A binder for the ribonuclease P protein component from Planctomycetota faces a mixed surface. Aromatic and aliphatic side chains lie among many lysines and arginines, so covering the oily groups means also accommodating charges that need water or a polar partner.

Target sequence: MSDFSFDRSRRLLKKIEFDRVFARRRSAGDGMLILYACENNLPHSRIGLVVSRKAGNAVIRNRWKRCLREAFRLAQQQLPLGLDLVALPRAGATPTMPRVQQSLRSLSDRLARQLS

Starting minibinder, 84 residues: QEEELVSEEDKEIMLNYLDAFVYMAEDGDEDYGPNASPETIEEAADIVEEYIETGTSEFFSEAVEMMKSVFGMSEDEVRELFSQ

Predicted structure:
């Protein structure tokens, strides 16, 4: 198993998982993303990607999905452990890998501090 | 007891929660409600968004009924979302 893979065990896919994150009501945002978080009881973090029509047309949404998946995959070692995250693009933001990765890391750190 | 006034923070949370449902419907592997399809979920999201933006009691009742009908949520679950 690759140490940087983005498989189903690292994704939030079920309604109850998203419900828990949103019910925690802890968020952090910048010009790229808004990120919601809650504690999980796992030795790693998971992420749910919510890339809706507000993020753009199909081409832009697919770019967001690729950037978010890659950013999470590369940042897993640097992310706080034990968080379930939900990431949404800001309307009007342009997805580039460096910016998305930096945003994901900085927002996750802020949320970890809020939750600890 | 119903609250018509929705803070800007609560509006953002509710809209993003609805976006999560729309996005998860693409997965196709789970039943998100008795009438949940991409089309019905988007219609429900449009009505709930109208309520969130306007704050009028007319749209509140419609939003509640859409969340119950499309997602199979109980009234208590829906009111918990709106009574933030």
């Amino acid at each position: 198993m690759s140490d940087f893979s983005f498989d189903r065990s690292r994704r939030l896919l079920k309604k109850i998982e998203f419900d828990r994150v949103f019910a925690r009501r802890r968020s952090a945002g910048d010009g790229m993303l808004i990120l919601y978080a809650c504690e999980n009881n796992l030795p790693h973090s998971r992420i749910g990607l919510v890339v809706s029509r507000k993020a753009g047309n199909a081409v832009i949404r697919n770019r967001w999905k690729r950037c978010l998946r890659e950013a999470f995959r590369l940042a897993q070692q640097q992310l706080p452990l034990g968080l379930d995250l939900v990431a949404l693009p800001r309307a009007g933001a342009t997805p580039t890998m460096p910016r998305v990765q930096q945003s994901l890391r900085s927002l996750s750190d802020r949320l970890a501090r809020q939750l600890s | 007891q119903e609250e018509e006034l929705v803070s800007e923070e609560d509006k953002e949370i509710m809209l993003n929660y609805l976006d999560a449902f729309v996005y998860m419907a693409e997965d196709g592997d789970e039943d998100y409600g008795p009438n949940a399809s991409p089309e019905t979920i988007e219609e429900a999201a449009d009505i709930v968004e109208e309520y969130i933006e306007t704050g009028t009691s007319e749209f509140f009742s419609e939003a509640v009924e859409m969340m119950k009908s499309v997602f199979g949520m109980s009234e208590d679950e829906v009111r918990e979302l709106f009574s933030q």

Every structure and outcome here is computed, and none comes from an assay. Each variant is compared with the parent, the best design so far, and its swaps carry forward only if it becomes the new parent. Residues belong to the binder unless labelled as the target's.

True or false: p.Ile13Phe, p.Tyr23Ser and p.Asp29Asn together strengthen binding?

Prediction: True; modelled binding improves, and this variant becomes the parent. In helix 1, Phe13 keeps isoleucine's contacts with target Arg25 and Tyr36 and adds target Phe22, plausibly a useful meeting of aromatic rings. Ser23 retains target Val50 but gives up target Leu49. In the loop, Asn29 grazes target Leu13 and Glu30 now meets target Lys15. No single swap can be credited.

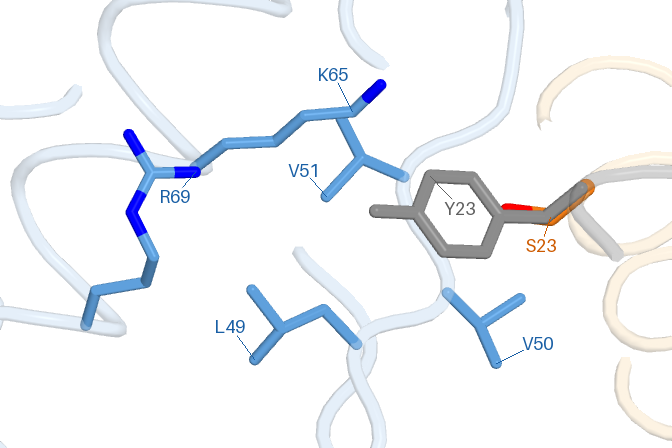
The p.Tyr23Ser swap, old side chain gray and new orange, with target Leu49, Val50 and Lys65 in blue. Only one of the repeated predictions is pictured each time, with dashes for its possible hydrogen bonds; only those that persist from model to model count as bonds in the text.

Would p.Leu15Phe with p.Ser23Glu make the binder better?

Prediction: Probably not; it looks worse. Either side chain at position 15 only brushes target Lys54. Glu23 gains a salt bridge to target Lys65, but Asp46 loses its bridge to target Arg53 and Glu30 leaves target Lys14 and Lys15, possibly a poor trade.

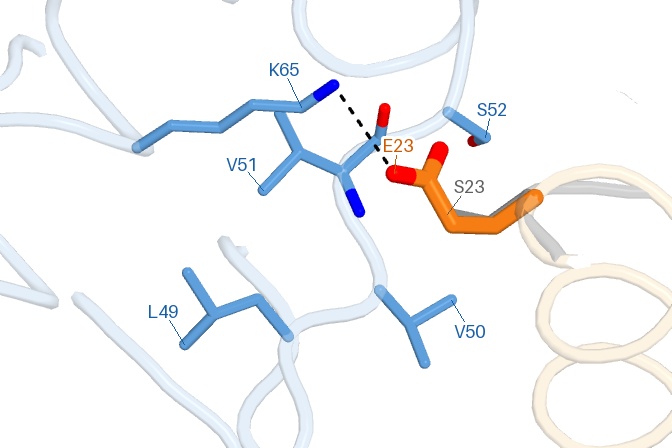
The p.Ser23Glu swap beside target Val50 and Lys65.

If a variant carried p.Tyr17Val, p.Phe71Gln and p.Glu77Gln, would it lose grip?

Prediction: Yes, its expected grip loosens greatly, and it cannot be placed reliably. The parent's Tyr17, in helix 1, hydrogen-bonds to target Asp19 and rests against target Phe22. Valine has neither hydroxyl nor ring, making it the likeliest cause, since Phe71 had no stable target contact and Glu77 sat near the like-charged target Asp19.

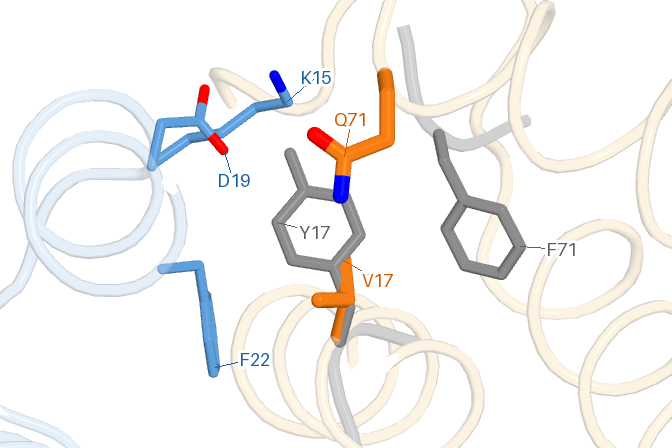
The p.Tyr17Val and p.Phe71Gln swaps with target Lys15, Asp19 and Phe22.

Is combining p.Glu30Arg, p.Glu42Asp and p.Glu77Arg a gain or a loss for binding?

Prediction: Seemingly a loss. Arg30 gives up glutamate's contacts with target Lys14 and Lys15, including a hydrogen bond to the backbone. Asp42 preserves the bridge to target Arg53, and Arg77 finds no lasting partner. Added positive charge may suit this basic surface poorly, though the swaps cannot be separated.

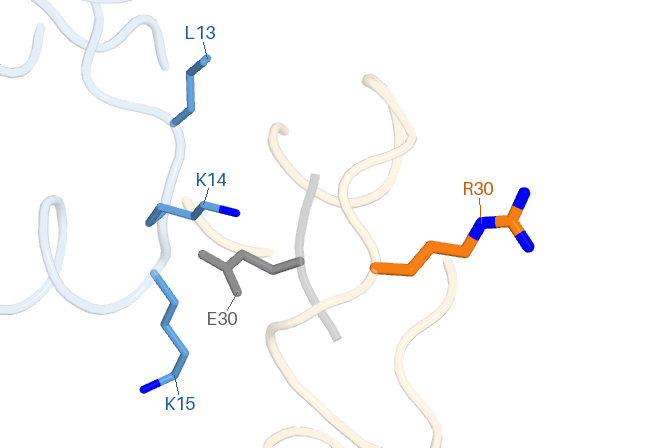
The p.Glu30Arg swap beside target Leu13, Lys14 and Lys15.

In which direction does binding move with p.Phe21Leu, p.Glu30Lys and p.Phe71Tyr?

Prediction: Upward; computed binding improves, giving a new parent. Leu21 lies against target Lys15 as phenylalanine did, Lys30 drops glutamate's contacts, and Tyr71 in helix 3 stays unengaged. Gln84 gains a hydrogen bond to target Arg25, but the contacts do not clearly explain the improvement.

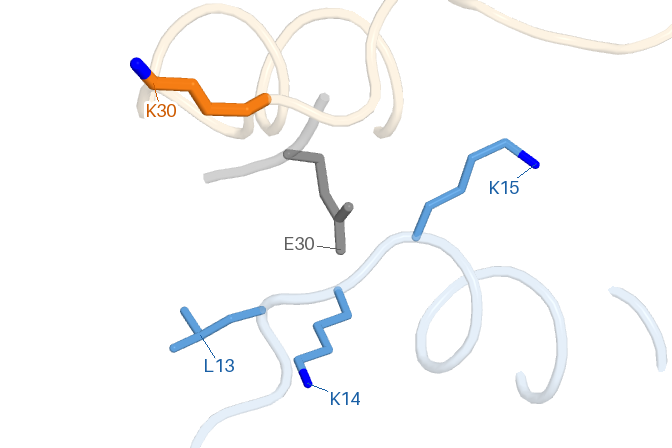
The p.Glu30Lys swap near target Lys14 and Lys15.

Is the variant with p.Tyr17Leu and p.Ala20Ile an improvement over the parent?

Prediction: No, it is a large step backward, with no dependable bound arrangement. Leucine cannot supply tyrosine's hydrogen bond to target Asp19, and isoleucine may crowd the spot where Ala20 meets target Phe22 and Val50.

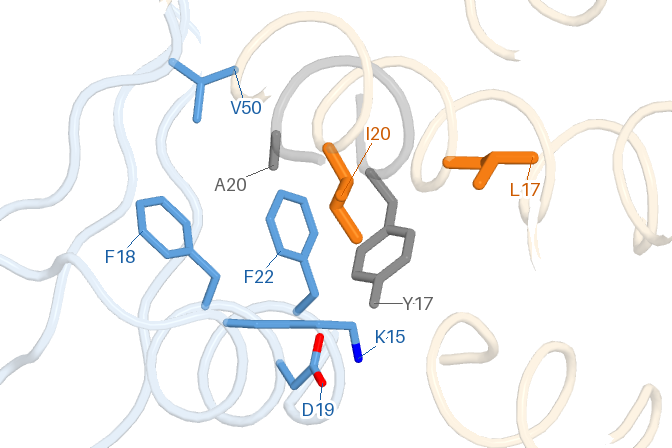
The p.Ala20Ile and p.Tyr17Leu swaps laid onto the parent's pose, with target Asp19, Phe22 and Val50.

True or false: p.Phe13Val with p.Ala45Lys strengthens binding?

Prediction: False; modelled binding weakens. Valine seems too short, scarcely reaching target Phe22, Arg25 and Tyr36, which the ring covered. Position 45 in helix 2 remains marginal, while the nearby Asp46 and Glu49 lose their bridges to target Arg53 and Lys54.

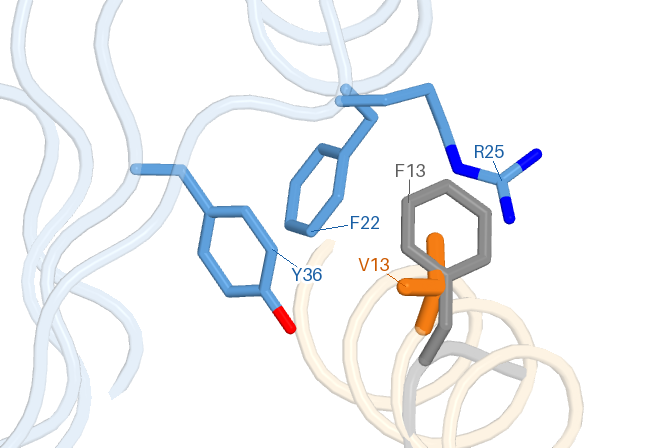
The p.Phe13Val swap facing target Phe22, Arg25 and Tyr36.

Would p.Ala20Ile with p.Phe60Leu make a better binder?

Prediction: Probably not; it looks far worse. Ile20 adds target Phe18 to alanine's partners, but Met24 loses that same ring, suggesting that extra bulk displaces a neighbour. Position 60 in helix 3 has no persistent target contact either way, though its swap could affect the fold.

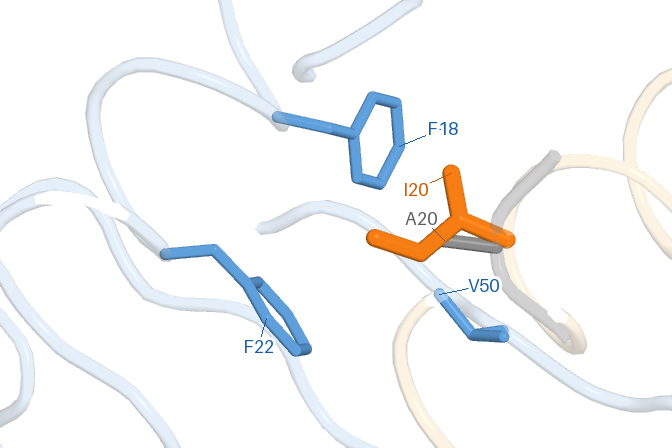
The p.Ala20Ile swap among target Phe18, Phe22 and Val50.

Would the binder lose grip with p.Asp46Ala and p.Glu75Arg?

Prediction: Yes, its expected grip loosens sharply. Alanine removes the carboxylate that paired with target Arg53. Position 75 in helix 4 engages nothing on the target before or after, but Glu77 loses its bridge to target Lys15. Both swaps make the binder less negative, plausibly a handicap here.

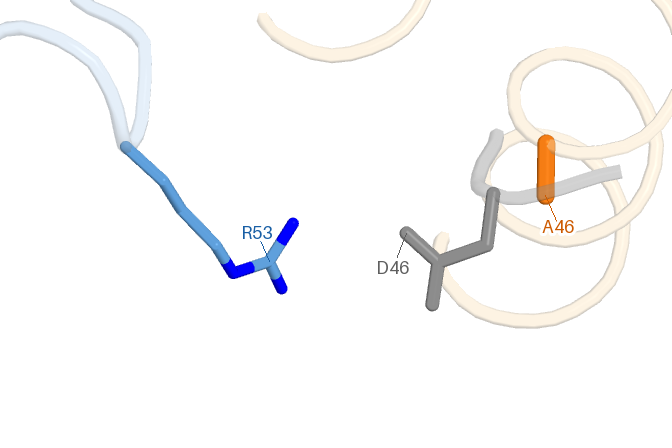
The p.Asp46Ala swap opposite target Arg53.

Do p.Ser23Trp and p.Lys30Glu amount to a gain or a loss?

Prediction: Seemingly a gain, and both pass into the new parent. Tryptophan's broad ring spans target Leu49, Val50 and Val51, whereas serine met only the middle one. The restored Glu30 lies against target Lys15 and hydrogen-bonds to its backbone. Either swap could be responsible.

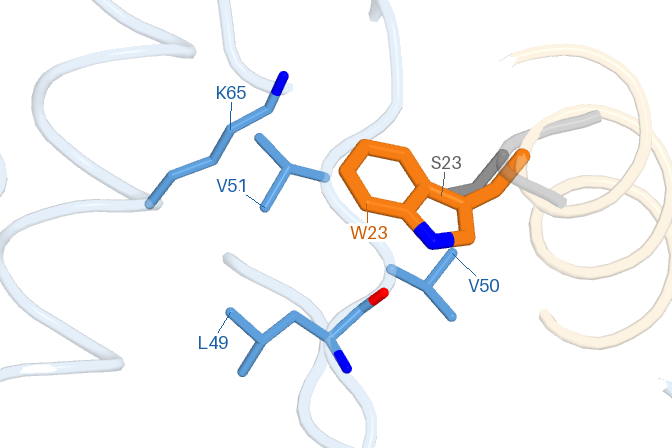
The p.Ser23Trp swap with target Leu49, Val50 and Val51.

Which way does binding shift with p.Met24Val and p.Glu49Arg?

Prediction: Neither way; computed binding is about the same, so the parent stays. Val24 keeps methionine's contacts with target Lys15 and Phe18. Arg49 forfeits the bridge to target Lys54, which suggests that this pairing is dispensable.

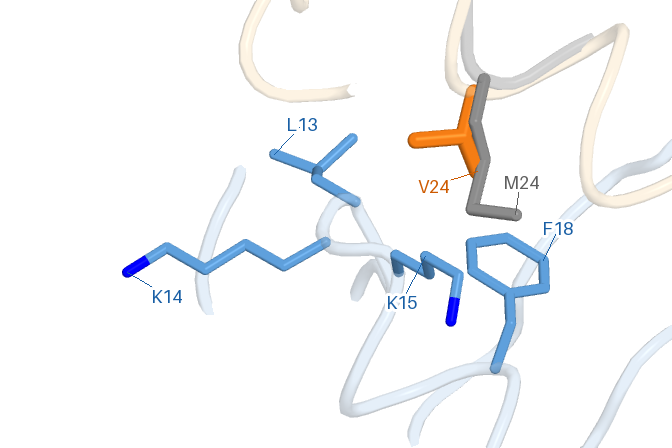
The p.Met24Val swap beside target Lys15 and Phe18.

Does p.Phe13Trp with p.Glu42Lys improve on the parent?

Prediction: No, it falls far behind. Trp13 keeps phenylalanine's partners and adds a hydrogen bond to the backbone of target Phe22, but Lys42 abandons the bridge to target Arg53. The binder shifts, separating Leu21 from target Lys15 and Trp23 from target Val51. The larger ring, the reversed charge or both may be to blame.

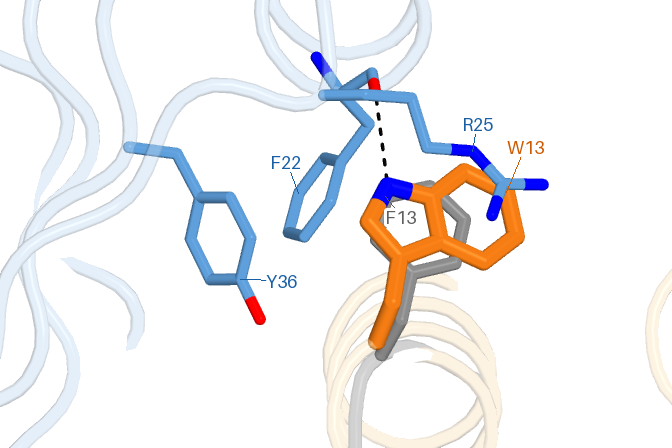
The p.Phe13Trp swap among target Phe22, Arg25 and Tyr36.

True or false: p.Leu21Glu with p.Glu80Gln strengthens binding?

Prediction: False; modelled binding is much weaker, and no trustworthy complex emerges. Glu80 only skimmed target Arg25, so suspicion falls on position 21. Leucine rested against target Lys15, and that spot may need a nonpolar partner despite lysine's charged tip.

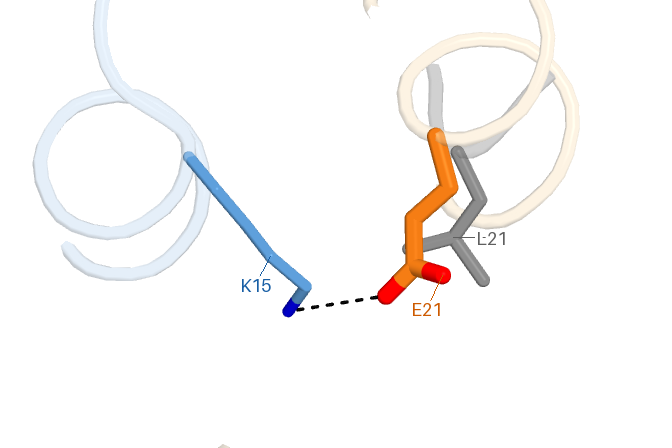
The p.Leu21Glu swap next to target Lys15.

Would p.Phe13Leu, p.Leu15Glu and p.Glu49Trp make the binder better?

Prediction: Probably not; it looks far worse, and its placement is uncertain. The swaps remove the ring lying on target Phe22, Arg25 and Tyr36, put a charge at the marginal position 15, and remove the acid paired with target Lys54. Losing that last pairing was tolerated earlier, so it is unlikely to be the whole explanation.

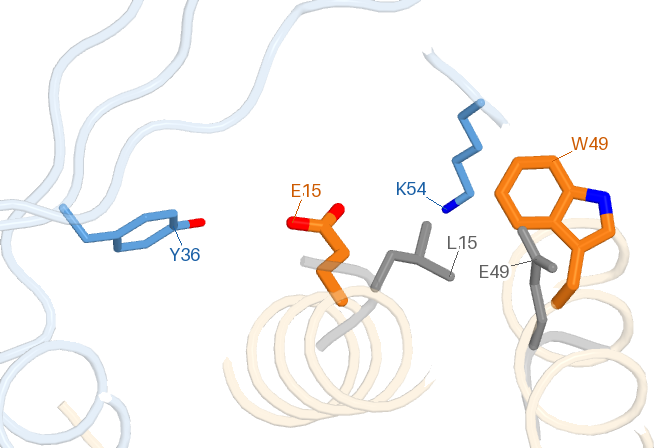
The p.Glu49Trp and p.Leu15Glu swaps laid onto the parent's pose, with target Tyr36 and Lys54.

If p.Trp23Ser and p.Glu42Tyr were made, would the grip loosen?

Prediction: No, it is expected to tighten, and this variant becomes the parent. Ser23 covers less surface but hydrogen-bonds to the backbone of target Leu49. Tyr42 gives up the salt bridge yet stays against target Arg53, perhaps because aromatic rings pair well with arginine's flat, charged end. Neither swap is tested alone.

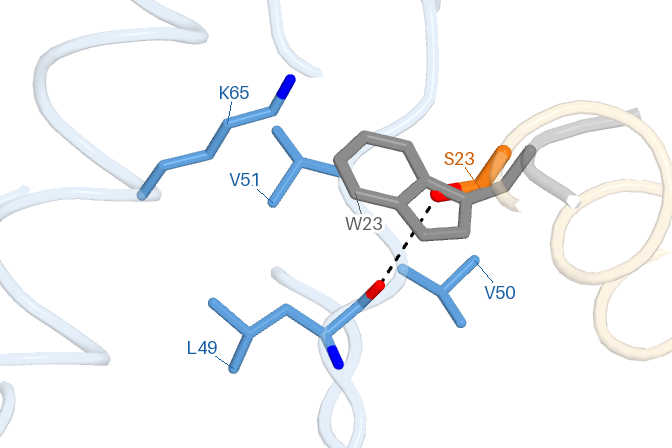
The p.Trp23Ser swap beside target Leu49, Val50 and Val51.

Are p.Tyr17Leu, p.Ala20Ile and p.Tyr42Glu together a gain or a loss?

Prediction: Seemingly a heavy loss, with no credible docked structure. The two helix 1 swaps again disturb the face meeting target Asp19, Phe22 and Val50. Earlier parents tolerated Glu42 beside target Arg53, so it is the less likely cause.

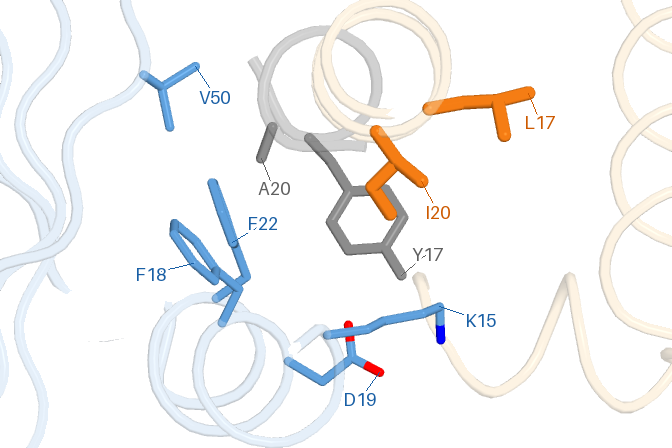
The p.Ala20Ile and p.Tyr17Leu swaps superimposed on the parent's pose, near target Phe18, Asp19 and Phe22.

In which direction do p.Tyr17Arg, p.Asp27Gly and p.Glu30Phe take binding?

Prediction: Steeply downward in the model. Arg17 forms a salt bridge with target Asp19 and still touches target Phe22. However, Gly27 loses the bridge to target Lys65, Phe30 loses the hydrogen bond to target Lys15, and Asn29 slips off target Leu13. The new ion pair apparently cannot compensate.

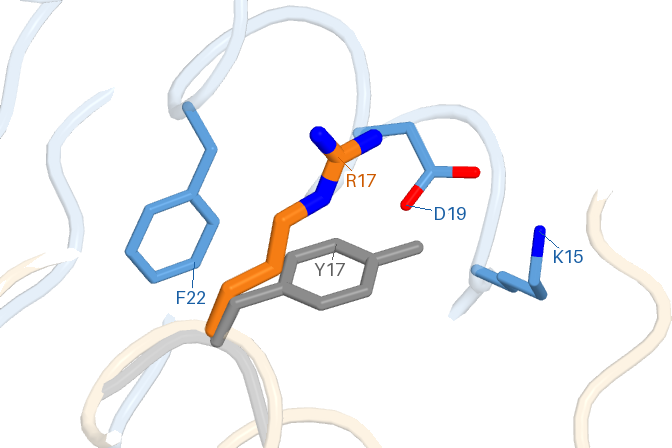
The p.Tyr17Arg swap with target Lys15, Asp19 and Phe22.

Is the variant with p.Tyr17Phe and p.Leu21Asp an improvement over the parent?

Prediction: No, it is a major step backward, without a convincing binding position. Phenylalanine lacks the hydroxyl that bonded to target Asp19, while aspartate replaces the nonpolar contact with target Lys15. This echoes the Glu21 variant, so the hydroxyl's own worth remains unknown.

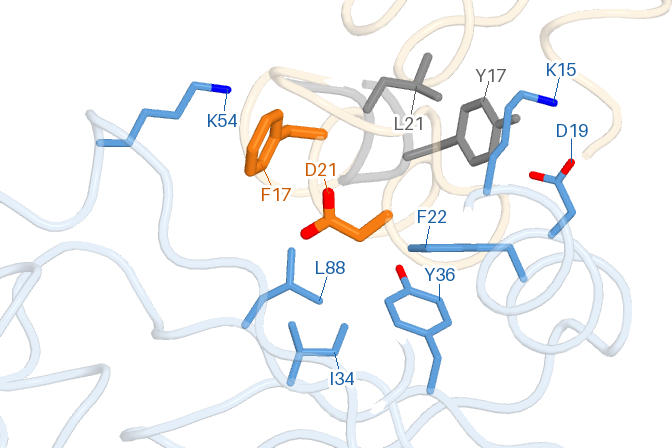
The p.Tyr17Phe and p.Leu21Asp swaps with target Lys15, Asp19 and Phe22.

The best design overall carries p.Ile13Phe, p.Phe21Leu, p.Tyr23Ser, p.Asp29Asn, p.Glu42Tyr and p.Phe71Tyr. It is predicted to bind far better than the start, through a confidently modelled interface.

Final sequence: QEEELVSEEDKEFMLNYLDALVSMAEDGNEDYGPNASPETIYEAADIVEEYIETGTSEFFSEAVEMMKSVYGMSEDEVRELFSQ

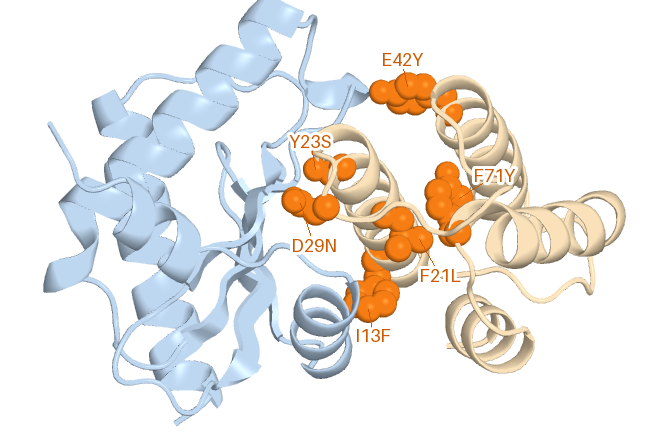
The final complex, target pale blue and binder pale orange, with side chains that differ from the start as orange spheres.

The predictions favor an interface carried by helix 1, although every preference is inferred from combined swaps. They point to phenylalanine at 13 against target Phe22, Arg25 and Tyr36, tyrosine at 17 reaching target Asp19, a small alanine at 20, and nonpolar side chains at 21 and 24 along target Lys15. Serine and tryptophan at 23 both appear in improved variants.

Around that core, the favored design places acids at 27 and 46 opposite target Lys65 and Arg53, with Tyr42 also against that arginine, while the acids at 30 and 49 seem more replaceable. The models argue against bulk at 20, acids at 21, replacing Phe13 or Tyr17, and positive charge facing target Arg53.